# Shaping a minibinder against YbiH

The starting design is a 65-residue minibinder that lays two helices and a trailing loop against YbiH, a TetR-family transcriptional regulator from Enterobacteriaceae. All structures and binding effects here are computed, not measured, and may be mistaken.

Target sequence: MPIFLAKGEKFRPHAEKAERLFSQPAPDRDAIRELILLACKNMIMLLTQEDTVNLSKFISREQLSPTSAYQLVHEQVIDPLHTHLTRLVAAYTGCDANDTRMILHTHALLGEVLAFRLGKETILLRTGWPQFDEEKAELIYQTVTCHIDLILHGLTQRSLD

Starting binder: SYEEAIFKRKKRLMASIRKYAKDGKISPSTAEFLLDQAGILQALAAIFPPKGDDEDLDFFLEEED

Predicted structure:
């Protein structure tokens, strides 16, 4: 059976798995990690595509000089997304998802993904790559996965202190 | 269902863009850009699960039709 290929279909398995995971009273930490990584992978694959460049330019511009346009995008998309990812990180570390520190840690983790969109030209020049393609996006994902694992491990160790 | 919830989220986003333009909060050209980007924006929004907000979304969409 052919699978309908809309841009949102890559994230569909994540949303369904997250809903099932949070219906459990004590979700497994490894399952939470897999959801964090799956969300990051799907965002990397989306943001390295050429047809997302114009939206990325808009969002970057709005970060420096916000208007009502960004308020709309934030309310409908960014806030629920950031809130959901913060819930995953907080669940992984055993912390309150409303704690400002968890919000900031999540924001920094998103920076791992966004660095390759916002610093794309620097990376292309430093590597000699002519563009990001699926192979390059996979390599970026592997790098980001390594960093996120180290950060999640470190956050868990600090909360034990 | 998941498909119905995601479709209604996209319709809510597009309705909000049109309302912001109608209210003068964004320019017509900005509204046209955001409407053109609605598929990508909804792809990002598809990460978070649809919950009780689906019932609220359905209610809001019906009121705007």
């Amino acid at each position: 059976m052919p699978i309908f290929l809309a841009k949102g279909e890559k994230f569909r398995p994540h949303a369904e798995k997250a809903e099932r995971l949070f219906s459990q009273p004590a979700p497994d930490r490894d399952a939470i990690r897999e959801l964090i990584l799956l969300a990051c992978k799907n965002m990397i694959m989306l943001l390295t595509q050429e047809d997302t460049v114009n939206l990325s330019k808009f969002i970057s511009r709005e970060q420096l000089s916000p208007t009502s346009a960004y308020q709309l995008v934030h309310e409908q998309v960014i806030d629920p997304l950031h809130t959901h990812l913060t819930r995953l990180v907080a669940a992984y570390t055993g912390c309150d998802a409303n704690d400002t520190r968890m919000i900031l840690h999540t924001h920094a983790l998103l920076g791992e993904v966004l660095a390759f969109r916002l610093g794309k030209e620097t990376i292309l020049l430093r590597t000699g790559w002519p563009q990001f393609d699926e192979e390059k996006a996979e390599l970026i994902y592997q790098t980001v996965t390594c960093h996120i694992d180290l950060i999640l491990h470190g956050l868990t160790q600090r909360s034990l202190d | 269902s998941y498909e119905e919830a995601i479709f209604k989220r996209k319709k809510r986003l597009m309705a909000s863009i049109r309302k912001y333009a109608k209210d003068g909060k964004i320019s017509p050209s900005t509204a046209e850009f955001l409407l053109d980007q609605a598929g990508i924006l909804q792809a990002l929004a598809a990460i978070f699960p649809p919950k009780g907000d689906d019932e609220d979304l359905d209610f809001f969409l019906e009121e705007e039709d």

The binder's first helix rests on target Leu72 and Gln76, its second crosses target Leu46, Leu55 and Phe58, and the following loop reaches target Leu81 and His84. Each candidate carries binder mutations and is compared with the current lead, the best design so far.

## Phenylalanine 33 to isoleucine

Can a branched side chain replace a ring? Computed binding goes down, so the starting design stays. Binder Phe33 lies against target Asn54 and Phe58, which isoleucine only grazes. New contacts elsewhere, including a hydrogen bond to target Arg61, apparently cannot make up for the ring's broad face.

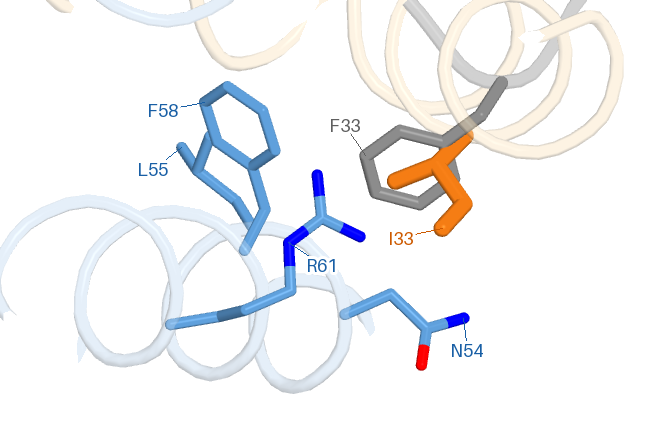
Phenylalanine 33 to isoleucine, with the old side chain gray, the new one orange, and target Asn54, Leu55, Phe58 and Arg61 blue. The close-ups each come from a single predicted structure, whose polar contacts are dashed; the text goes by what most predictions agree on, which may be fewer bonds.

## Isoleucine 17 to glutamate, tyrosine 20 to valine, phenylalanine 33 to tyrosine, leucine 44 to phenylalanine

What happens when both helices change? Predicted affinity is far lower, and the candidate is dropped. The original residues covered target Leu72, Phe58 and Leu46; now no reliable pose emerges. Charge and altered shapes may disrupt this hydrophobic packing, but no single mutation can be blamed.

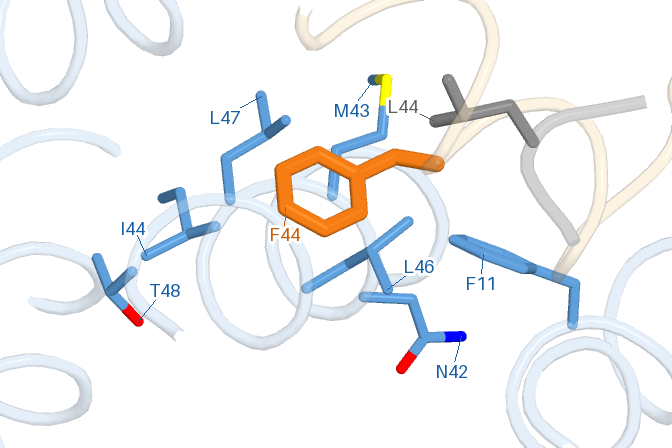
Leucine 44 to phenylalanine, overlaid on the earlier pose near target Met43 and Leu46.

## Lysine 25 to serine, threonine 30 to phenylalanine, phenylalanine 33 to valine, proline 49 to isoleucine

How does this set, which relocates a ring, fare? It ranks far lower and is discarded. Binder Lys25 and Thr30 hardly met the target, whereas Phe33 touched target Phe58, and binder Pro49 touched target Glu19 and His84. Replacing those last two may matter most, though the candidate cannot be placed with confidence.

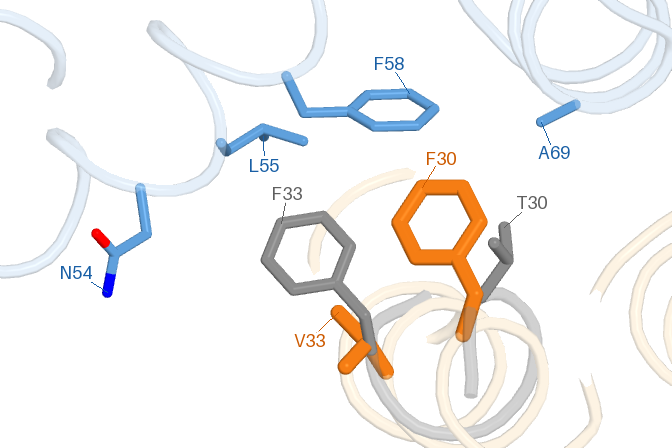
Phenylalanine 33 to valine and threonine 30 to phenylalanine, overlaid on the earlier pose near target Phe58 and Ala69.

## Glutamate 3 to glutamine, leucine 13 to glutamine, glutamine 37 to tyrosine, isoleucine 40 to leucine

What comes of redistributing polar groups? Computed binding falls steeply, and the current lead stands. Binder Gln13 gains hydrogen bonds to target Gln76, and binder Tyr37 and Leu40 still meet target Leu55. However, binder position 3 loses its salt bridge to target Arg12, one possible contributor.

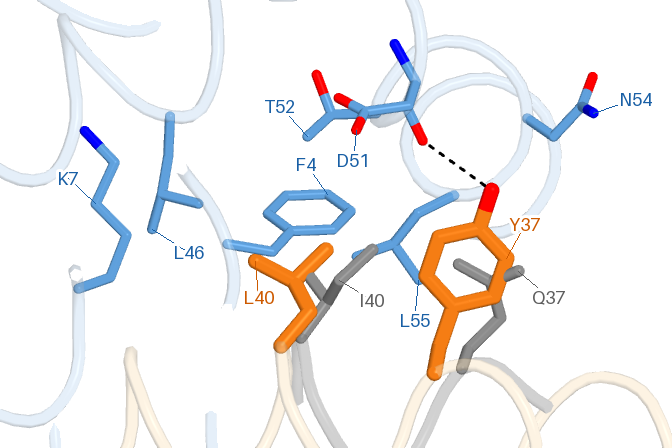
Isoleucine 40 to leucine and glutamine 37 to tyrosine beside target Leu46, Thr52 and Leu55.

## Arginine 12 to proline

Does a position without steady target contact matter? The mutation is predicted to impair binding and is rejected. Neither residue engages the target, but proline lacks the backbone hydrogen a helix needs, so it may distort the binder's first helix.

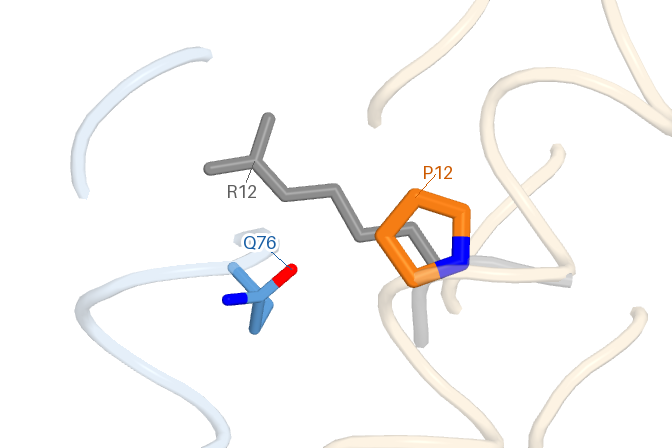
Arginine 12 to proline, shown with target Gln76.

## Phenylalanine 48 to valine

What does a smaller loop residue do? Predicted affinity is higher, and this candidate becomes the current lead. Valine keeps the ring's contacts with target Pro80, Leu81 and His84. Binder Pro49 now also reaches target Ala15 and Ala18, and binder Phe7 meets target Phe4. Less bulk may let the loop settle more closely.

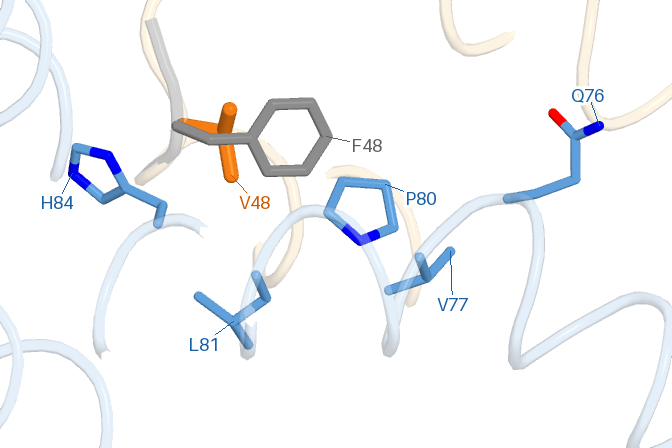
Phenylalanine 48 to valine against target Pro80, Leu81 and His84.

## Leucine 34 to glutamate

Is there room for a charge here? Computed binding drops sharply, so leucine stays. It leaned on target Phe58, and with glutamate no dependable pose is found. Burying a carboxylate there probably costs too much in lost hydration.

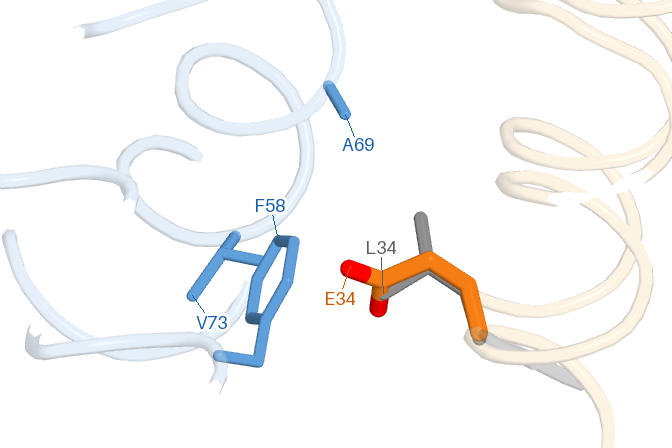
Leucine 34 to glutamate near target Phe58, Ala69 and Val73.

## Glutamate 3 to aspartate

Does the acid's length matter? The candidate ranks about the same and is not adopted. Both acids form a salt bridge with target Arg12 and sit near the like charge of target Glu9, so the electrostatic balance is probably similar.

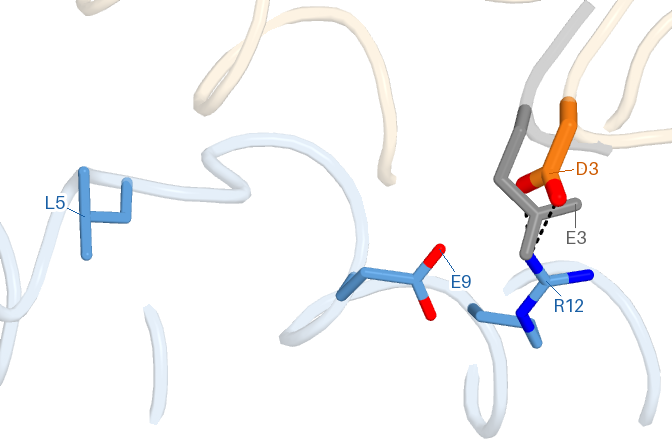
Glutamate 3 to aspartate beside target Glu9 and Arg12.

## Leucine 34 to methionine

What about a flexible, nonpolar chain? Predicted affinity is essentially unchanged, and leucine remains. Methionine keeps target Phe58 and adds target Ala69 and Leu72, while other contacts come and go. Given the glutamate result, hydrophobicity seems to count more here than exact shape.

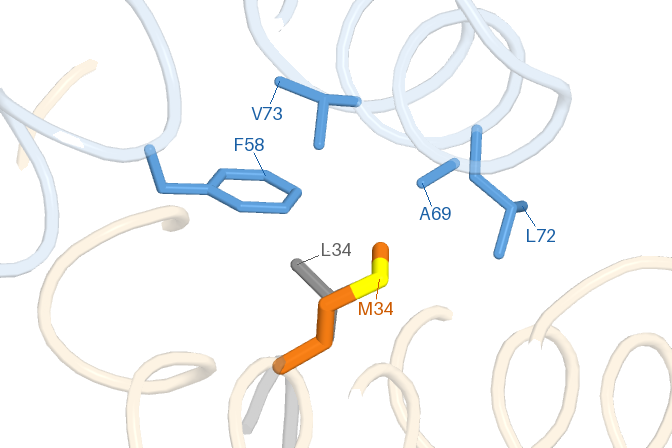
Leucine 34 to methionine among target Phe58, Ala69 and Leu72.

## Isoleucine 47 to leucine

Does moving a branch make a difference? Computed binding holds level, leaving the current lead in place. Both isomers touch target Phe11, His14, Ala39, Met43 and Leu81, and leucine adds target Asn42. This pocket appears to accept either shape.

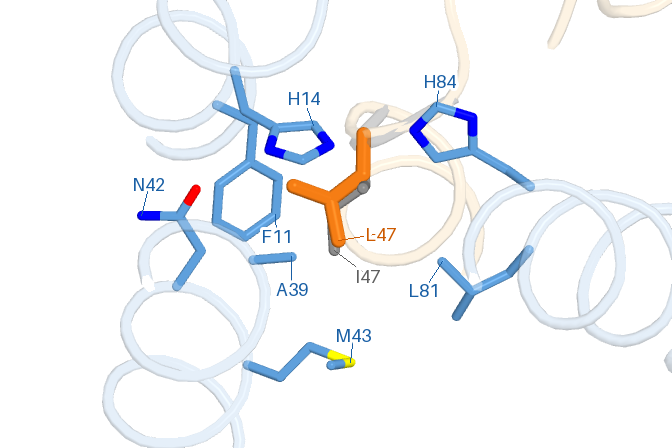
Isoleucine 47 to leucine among target Phe11, His14, Met43 and Leu81.

## Glycine 39 to proline, leucine 41 to phenylalanine, alanine 46 to leucine, proline 50 to glutamate

How do the second helix and loop take larger residues? The candidate ranks much lower and is set aside. Binder Phe41 retains target Leu55 and Val77, and binder Leu46 retains target Phe11, so these contacts explain little. Proline within the helix is a plausible but unisolated cause.

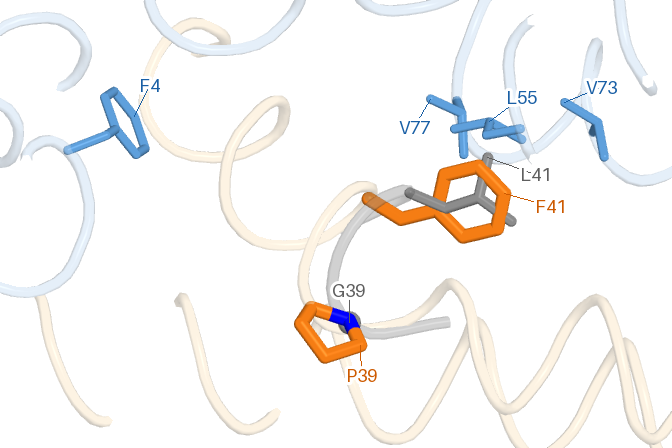
Leucine 41 to phenylalanine and glycine 39 to proline with target Phe4, Leu55 and Val77.

## Glutamate 3 to lysine, leucine 13 to asparagine, lysine 25 to glutamine, proline 49 to methionine

What follows from this set, with its charge reversal? Predicted affinity is lower, and nothing is carried forward. The pose shifts, the salt bridge to target Arg12 disappears, and binder Met49 loses proline's hold on target Glu19 and His84. Either loss could contribute.

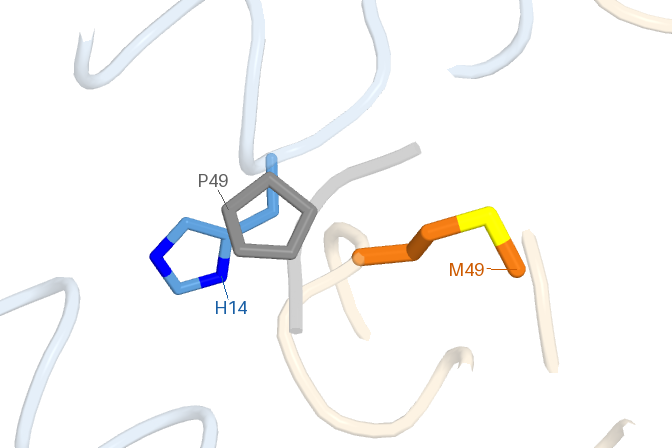
Proline 49 to methionine near target His14, with the old binder overlaid on the new pose.

## Tyrosine 20 to phenylalanine

What is the hydroxyl worth? Computed binding stays about the same, and tyrosine is retained. Either ring rests on target Ser68 and Leu72, suggesting that the ring does the work.

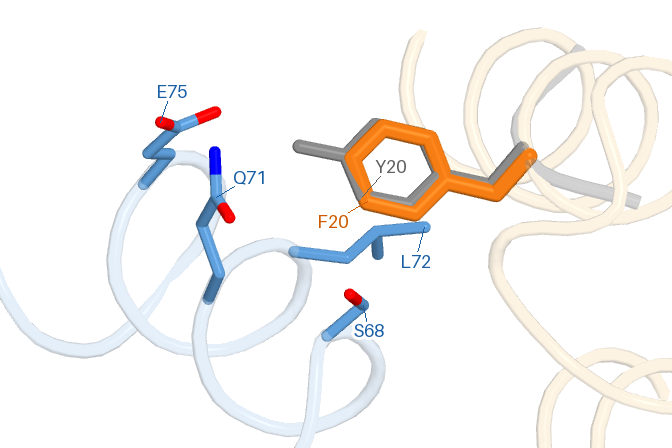
Tyrosine 20 to phenylalanine against target Ser68 and Leu72.

## Alanine 5 to leucine, serine 16 to phenylalanine, alanine 43 to lysine, aspartate 56 to asparagine

What if small residues grow and an acid is neutralized? These mutations are predicted to improve binding, and all enter the current lead. Binder Phe16 trades serine's hydrogen bond to target Gln76 for packing across target Leu72 and Gln76. Binder position 43 leaves target Lys7 for target Leu46 and a backbone hydrogen bond with target Asn42. Binder positions 5 and 56 make no steady contact, making the other two likelier contributors, though neither is tested alone.

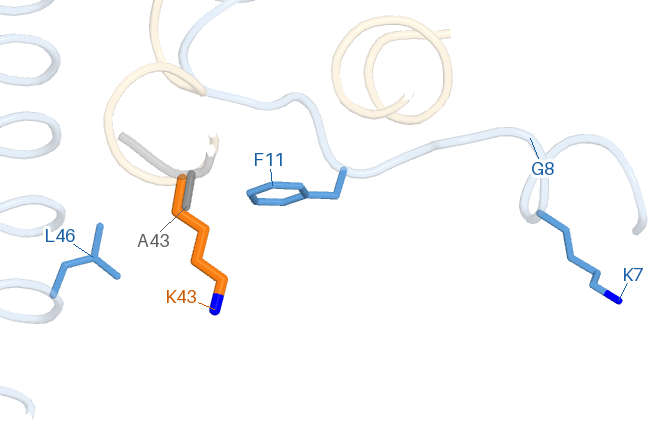
Alanine 43 to lysine near target Lys7, Phe11 and Leu46.

## Tyrosine 2 to glutamine, phenylalanine 16 to histidine, isoleucine 47 to methionine, glutamate 63 to lysine

Where does this mixture land? It ranks about level and is not kept. Binder Gln2 retains only target Pro13, and binder His16 loses target Leu72. Binder Met47 swaps target His84 for Met43, while binder position 63 stays clear. The contacts do not explain why these losses cost so little.

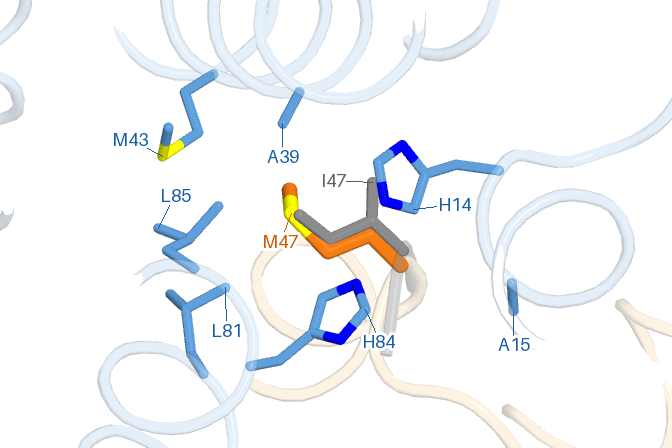
Isoleucine 47 to methionine among target His14, Ala39, Met43 and Leu81.

## Glutamate 62 to alanine

Does removing a tail charge register? Predicted affinity hardly moves, so glutamate stays. Neither residue steadily touches the target, which probably explains the indifference.

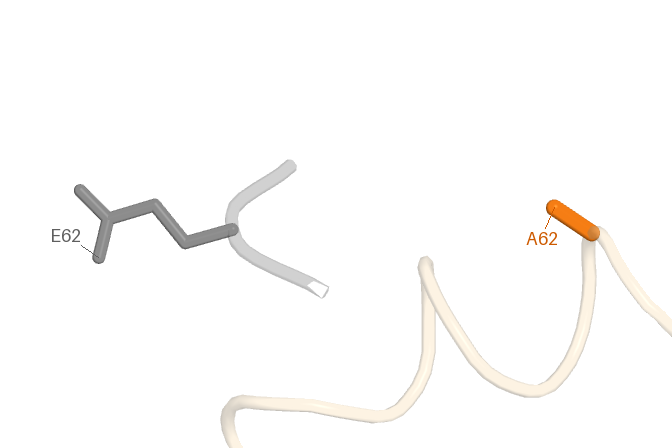
Glutamate 62 to alanine, with the old binder overlaid on the new pose and no target residue nearby.

## Tyrosine 2 to phenylalanine

What does this hydroxyl contribute? Computed binding is much the same, and the current lead holds. Phenylalanine keeps target Pro13 but loses target Ala15 and Glu16, suggesting that those contacts add little.

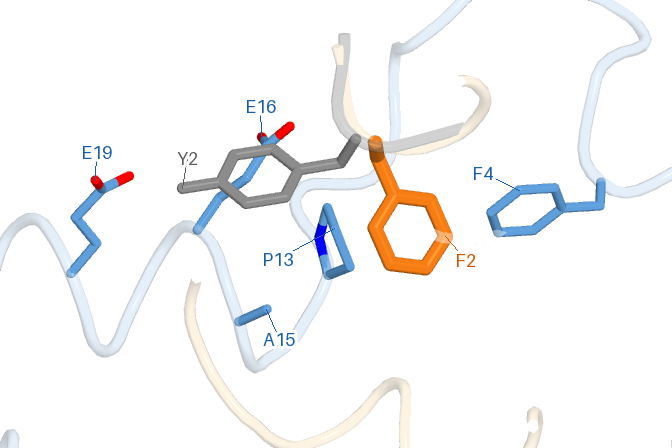
Tyrosine 2 to phenylalanine near target Pro13, Ala15 and Glu16.

## What YbiH wants from a binder

The best design combines phenylalanine 48 to valine with alanine 5 to leucine, serine 16 to phenylalanine, alanine 43 to lysine and aspartate 56 to asparagine. It ranks higher than the start, with a confidently predicted interface.

Final binder: SYEELIFKRKKRLMAFIRKYAKDGKISPSTAEFLLDQAGILQKLAAIVPPKGDDENLDFFLEEED

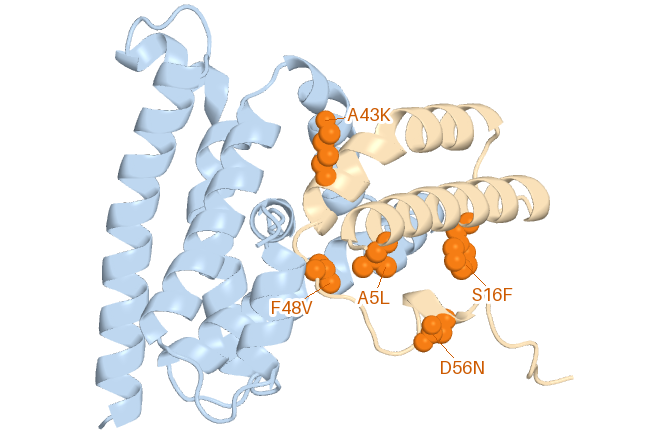
The final complex, with the target pale blue, the binder pale orange and the mutated side chains as orange spheres.

The predictions favor a largely hydrophobic binder face. Against target Phe58, they prefer phenylalanine at binder position 33 and leucine or methionine at 34. Binder Ile17 and a ring at 20 cover target Leu72, while binder Ile40, Leu41 and Leu44 span target Leu55 and Leu46. In the binder's loop, they favor isoleucine or leucine at 47, valine over phenylalanine at 48, and tentatively proline at 49. Binder Phe16 and Lys43 have support only as part of a group, and an acid at 3 preserves the salt bridge to target Arg12. The predictions argue against glutamate at binder position 34, losing the ring at 33, and proline within the first helix or, less certainly, the second.